# Reshaping a nanobody against a DUF1934 domain-containing protein

The target, a DUF1934 domain-containing protein from Sporolactobacillaceae: MNNVNRSYTDKQAADFQQPVMIHLISKVMRPDGPTEEMELYTDGVLYKKGAVFYLRYREEVKDIGPVDHTIKIQDGEGMILRKGPVAMRQPLKAGASTEGTYETPLGMMRTLTETDRCHVRWHEEQGCGHIDLGYHLYLQGQDVGWFHLNFQLKKAH

The starting nanobody: QVQLVESGGGSVQAGGSLRLSCAASGYTSDIRIMGWFRQAPGKEREGVAALYRNSGATYYADSVKGRFTVSLDNAKNTVYLQMNSLKPEDTALYYCAALTPIFSGSGLLILRIYWGQGTQVTVSA

Co-folded model of the target and the binder:
């Protein structure tokens, strides 16, 4: 099987659903504060539907409760969806600004996301991959900061 | 933790004025937005006025523009709502709210909302 056929087949490979272990490393740099680095280890499911990947996982957020995350992604474009005590829809498009929503009891607030990184890679033979999101976030026009979310994914046993 | 304590509610005749106060205590340095909500019986809670702490920008619901003024004393961590030309339809339980941006263990932006206990405003015809 030659490399060209594998590359083409990988982009058109059959849809799948794959339980994964997730190691998320997040960096947030506030406009007037230090860079914060955070980690999350959790389980989730990676779906492939056509050229698009969906990563779904649940985060137990201290004092807030469970938040369900869906990361819809293909190279250069994506969507962050969160449901639960935090509900938001954050489109991403590399090299562009996109508008999203952040729901609160105060009403729906608008977000603006300036995206510089939006990558996904899955290596079926090795059973691993990553999702890499980098963006600048504004909430109702106020600078929130720069975010770099790096998801390291491995097939679950 | 942030605690919010409202005061200044009461009964007035239409056309009157009231001033609500809300003092914040606890971890107040991270509060970015303070504001006022109200809920009349049988209705959903609605935003009335808000103030962005760092910029001083304000927001008002259309129904209160020109009559209500929100202000903040940063030194006292106290937000005020000056309510003038009150109407019977302003009758409601008024809540103070404070919004803080926090980040989860994954870096998720969370706008944590702290609510006061509410203070009753009653406007008679």

The site was a largely hydrophobic spread of strands and adjoining loops, with target R30, E59 and R82 supplying charge. The nanobody's CDR3 made most of the contacts, while CDR2 met target Q140 and Q142. Numbering is sequential along each chain, not by an antibody scheme.

All structures and binding effects here were computed rather than measured. Each step was compared with its parent, the best design up to then.

## Step 1: P101->A + L108->A

P101->A + L108->A strengthened predicted binding. In CDR3, L108 had rested against target V67, R82 and V86, and alanine kept only R82. Position 101 grazed target R30 either way. Nearby, binder S106 gained a hydrogen bond to target Y57, though binder R112 lost its salt bridge to target D63. The trimmed loop may have settled better, but neither mutation could be credited alone. This became the parent.

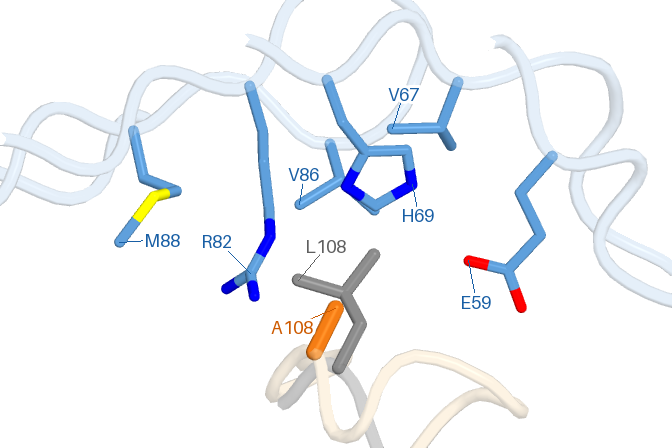
L108->A near target V67, R82 and V86, with the old side chain gray, the new one orange and target residues blue. Dashes in these pictures mark polar contacts in a single prediction; the description keeps to bonds found in a majority of the models.

## Step 2: F103->Y + L111->F

After F103->Y + L111->F, predicted affinity was about the same. Tyrosine at CDR3 position 103 kept target V28, E36 and F147 but traded R30 and V144 for M38. F111 added contact with target T104 and P105 while losing the backbone hydrogen bond to target Y102. Gains and losses apparently balanced, and the parent stayed.

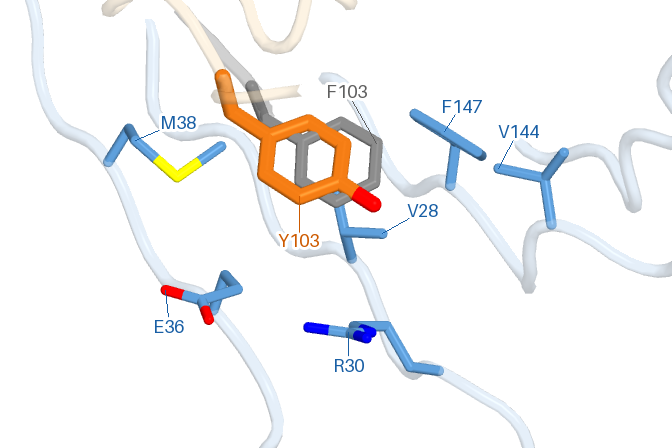
F103->Y among target V28, R30, M38 and F147.

## Step 3: R32->S + I110->F

For R32->S + I110->F, the prediction was poorer binding. Serine removed a CDR1 positive charge from beside target R30 and made no lasting contact. In CDR3, F110 reached beyond target I64 to V61, V67 and V86, but its neighbour L109 stopped packing against target Y102. The ring may have displaced the loop, though the serine could also have contributed. Both were dropped.

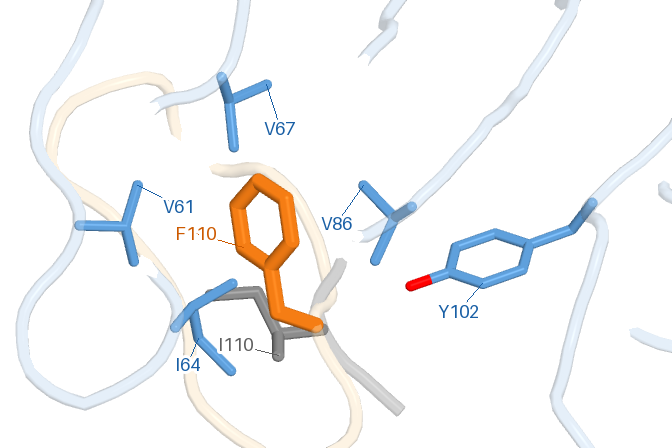
I110->F beside target V61, I64, V67 and V86.

## Step 4: S55->N + F103->V

The variant S55->N + F103->V came out level in predicted affinity. CDR2 position 55 only brushed target Q142 before and after, although binder N54 gained a hydrogen bond to it. Valine at 103 held just target V28 and M38, so the aromatic ring seemed dispensable in this pairing. The parent was kept.

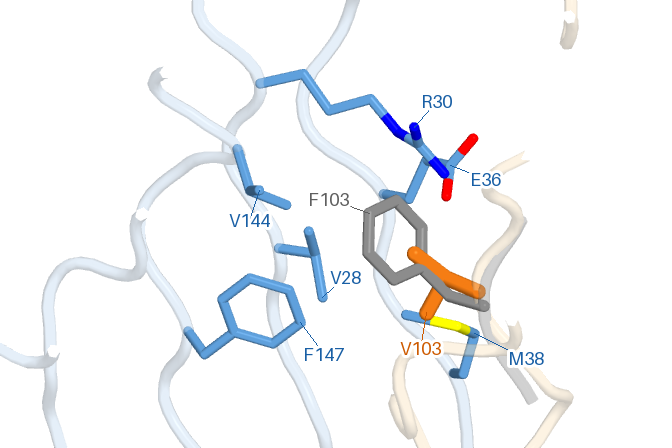
V103 in place of phenylalanine (F103->V), near target V28, M38 and F147.

## Step 5: Y52->S + A108->D

Y52->S + A108->D weakened modelled binding. Serine gave up most of the CDR2 tyrosine's contact with target Q142. D108 formed a salt bridge with target R82 and a hydrogen bond to H69, but also lay close to the target's negative E59. Repulsion and the cost of stripping water from a carboxylate may have outweighed those bonds, or the loss at 52 may have mattered more. Neither was retained.

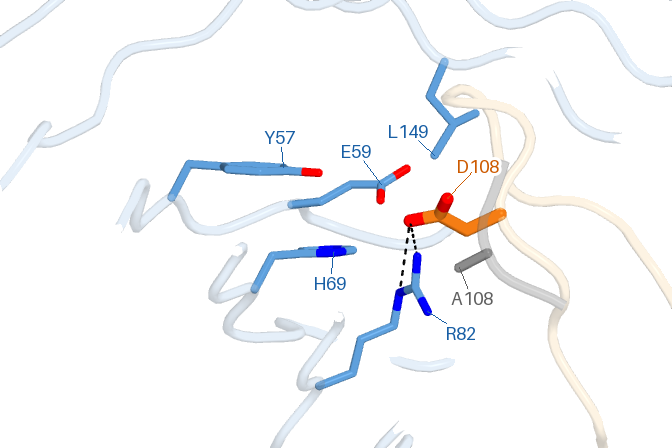
A108->D near target E59, H69 and R82.

## Step 6: Y52->W + I110->N

After Y52->W + I110->N, the computed affinity was lower. Tryptophan kept target Q142 and added L139. Asparagine still touched target I64, but put a polar amide against a hydrocarbon side chain that could offer it no hydrogen bond. That mismatch was a plausible cause, though the bulkier W52 was not ruled out. The parent stood.

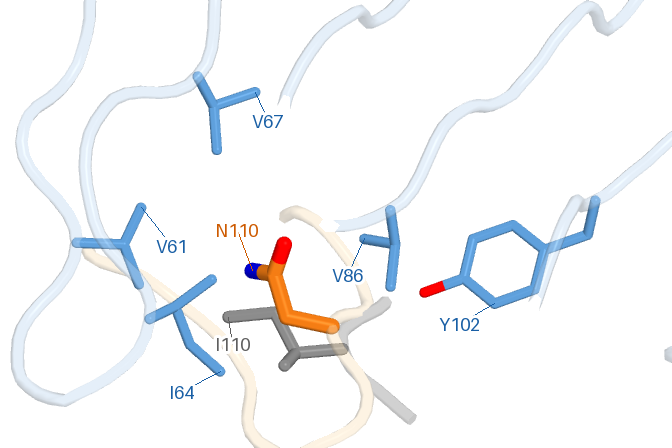
I110->N facing target V61, I64 and V86.

## Step 7: L109->F + I110->R

With L109->F + I110->R, predicted binding deteriorated sharply, and the complex could not be modelled with confidence. In the parent, L109 had lain against target Y102 and V144, its backbone hydrogen-bonded to Y102, while I110 touched target I64. Extra bulk and a charge probably suited this greasy stretch badly, but there were no reliable new contacts to check. The pair was discarded.

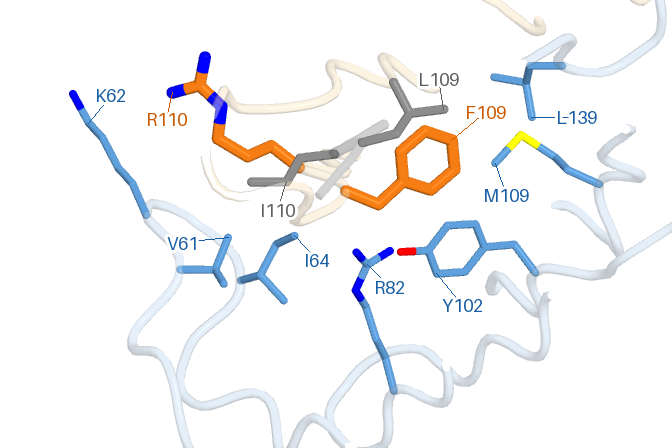
L109->F + I110->R with target V61, I64, R82 and Y102.

## Step 8: Y52->F + R53->T

The variant Y52->F + R53->T showed a gain in predicted affinity. Without its hydroxyl, the CDR2 ring kept target Q142 and also met M109 and Q140. Neither residue at 53 made a persistent contact. The less polar ring may have nestled better against the methionine, or removing the arginine's charge may have helped indirectly. Both mutations entered the new parent.

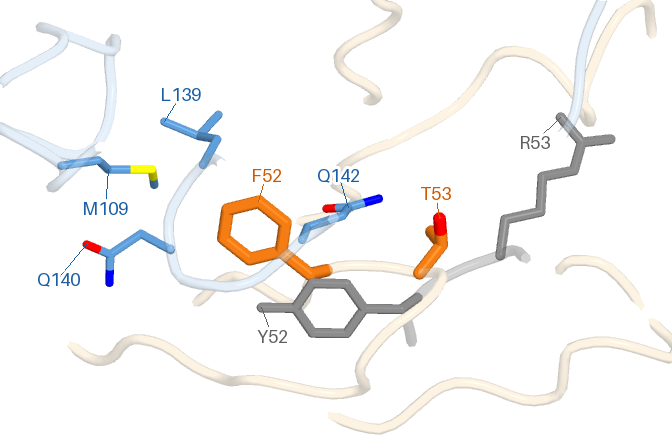
Y52->F + R53->T near target M109, Q140 and Q142.

## Step 9: F103->L

F103->L left predicted binding essentially unchanged. Leucine preserved contact with target V28, R30 and F147, exchanging V144 for M38. Made alone, this mutation suggested that the patch was content with a nonpolar side chain, aromatic or not. The parent kept its phenylalanine.

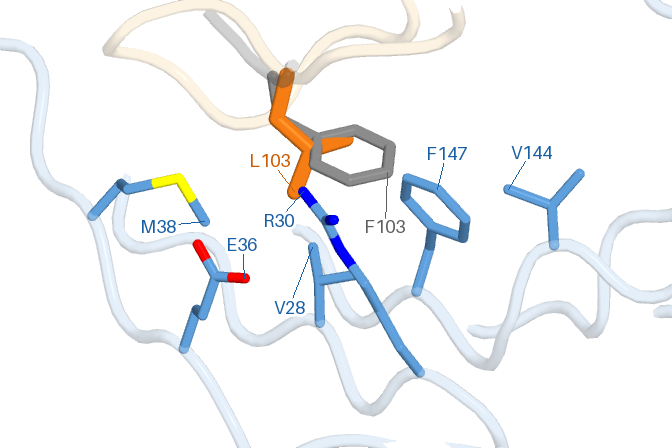
F103->L among target V28, R30, M38, V144 and F147.

## Step 10: R32->K + S104->T

After R32->K + S104->T, the expected affinity was much the same. Lysine lost the salt bridge that R32 made with target D32 in this parent, and still held a positive charge near target R30. In CDR3, threonine reproduced serine's hydrogen bond to target E59 and its contact with V61. Both swaps conserved the chemistry, and neither was adopted.

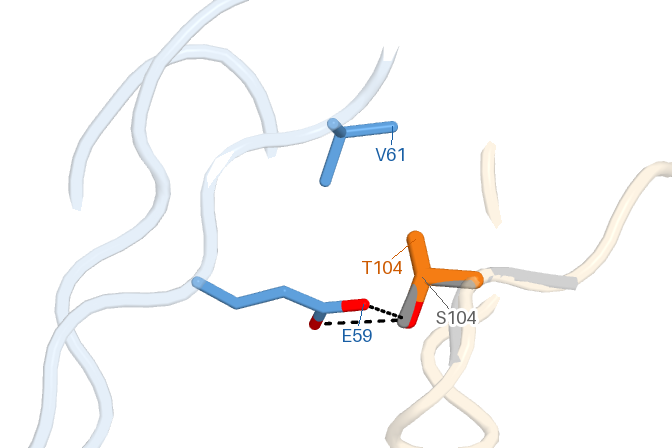
S104->T beside target E59 and V61.

## Step 11: F103->Y + L111->H

For F103->Y + L111->H, modelled binding fell. Y103 gained target E36 and M38 while losing V144. H111 hydrogen-bonded to target Y102 but gave up leucine's contact with target T104. Since Y103 had been tolerated alongside F111 in an earlier parent, the more polar histidine was the likelier cause. The parent was unchanged.

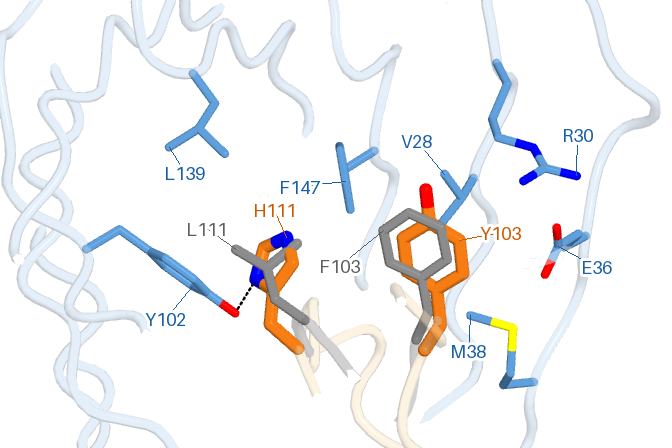
F103->Y + L111->H with target V28, M38, Y102 and F147.

## Step 12: I33->T + L109->W

The variant I33->T + L109->W lost predicted affinity. Threonine gave up CDR1's faint contact with target L106 and M109. Tryptophan spread onto target L137, L139 and F147, but the backbone hydrogen bond to Y102 disappeared, and binder F103 lost target V144. As in step 7, a large ring at 109 may have crowded the loop, though it was never tested alone. Both were left behind.

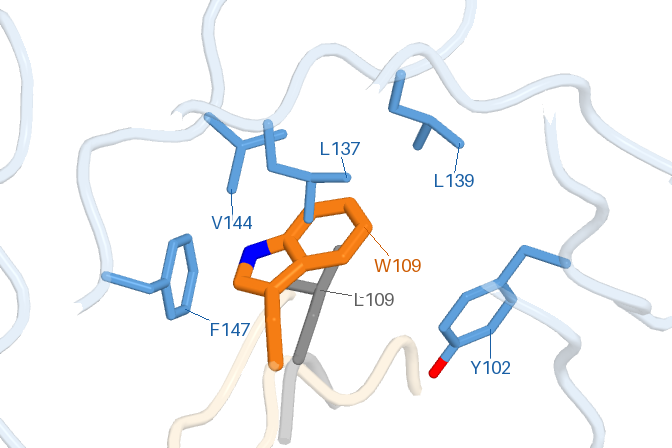
L109->W among target Y102, L137, L139, V144 and F147.

## Step 13: F52->Q

F52->Q made no real difference to predicted binding. Glutamine lost target M109 but stayed against Q142 and hydrogen-bonded to the backbone of Q140. A polar bond could apparently stand in for ring packing at this edge of the site. F52 remained in the parent.

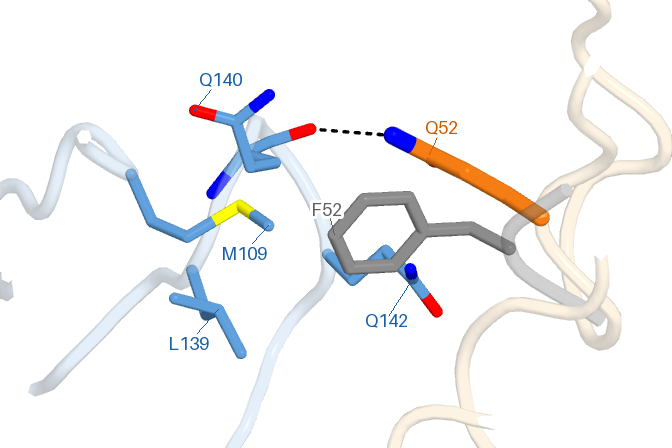
F52->Q near target M109, Q140 and Q142.

## Step 14: F103->M + A108->L

After F103->M + A108->L, predicted affinity was lower. Methionine kept target F147 and added M38, but let go of V28, R30 and V144. The restored L108 touched target V67, H69, R82 and V86, yet binder S106 lost its bond to target Y57. That bond had also vanished in neutral variants, so it could not explain the drop alone. The result echoed step 1 in hinting at a small residue for 108, and the parent stayed.

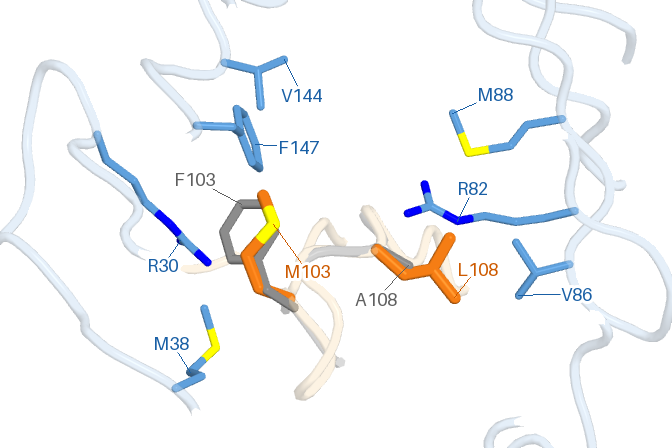
F103->M + A108->L with target M38, R82, V86 and F147.

## Step 15: R32->L

With R32->L, predicted binding improved greatly. Leucine forfeited the salt bridge to target D32, but removed the like charge beside target R30 and settled against Q142. Binder T53 and N54 gained hydrogen bonds to Q142, and binder I33 met target M109. Relief of repulsion together with new packing probably drew CDR1 and CDR2 in, which would fit lysine keeping the charge and serine offering no packing. The mutation was kept.

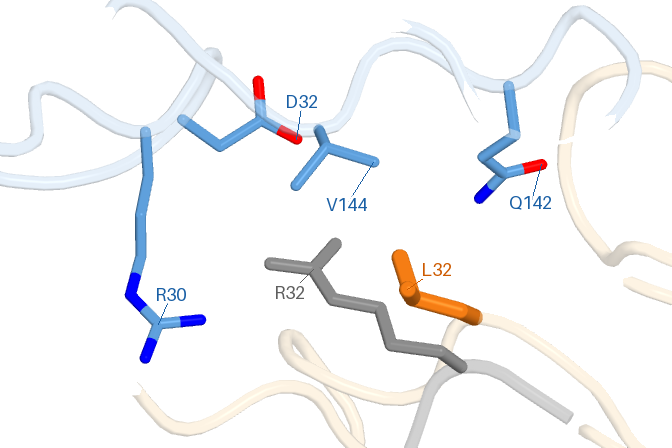
R32->L near target R30, D32, Q142 and V144.

## The best design

The best design carried R32->L + Y52->F + R53->T + P101->A + L108->A. It was predicted to bind far better than the start, with a confidently modelled interface.

Its sequence: QVQLVESGGGSVQAGGSLRLSCAASGYTSDILIMGWFRQAPGKEREGVAALFTNSGATYYADSVKGRFTVSLDNAKNTVYLQMNSLKPEDTALYYCAALTAIFSGSGALILRIYWGQGTQVTVSA

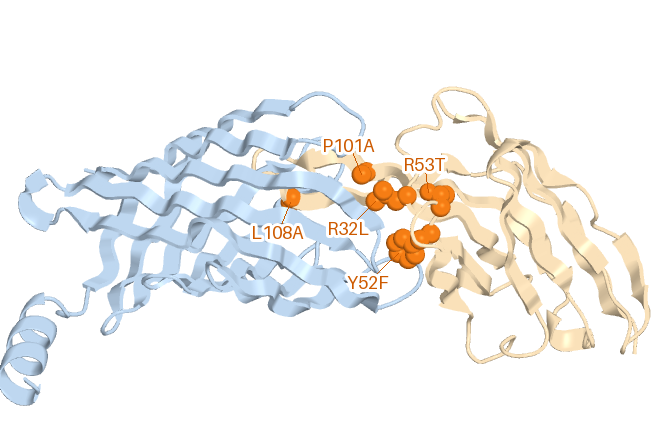
The whole final complex, with the target pale blue, the binder pale orange and side chains that differ from the start as orange spheres.

## What this target wants

The predictions favored a CDR3 with a polar centre and hydrophobic flanks. Binder residues 104 to 106 hydrogen-bonded to target S26, Y57 and E59, and either serine or threonine served at 104. Position 103 took phenylalanine or leucine against target V28 and F147. Binder L109, I110 and L111 covered target Y102, V144, I64 and V86, and alanine was preferred at 108, beside target R82.

Outside CDR3, the clearest preference was leucine over a positive residue at binder position 32. In the best design, binder D30 paired with target R30, while CDR2 gathered around target Q142, where position 52 had accepted phenylalanine or glutamine.

The predictions argued against large rings at binder 109 and 110, polar or charged residues at 110 and 111, and leucine or aspartate at 108, although all these came from paired mutations. Additional contacts alone often brought no predicted gain.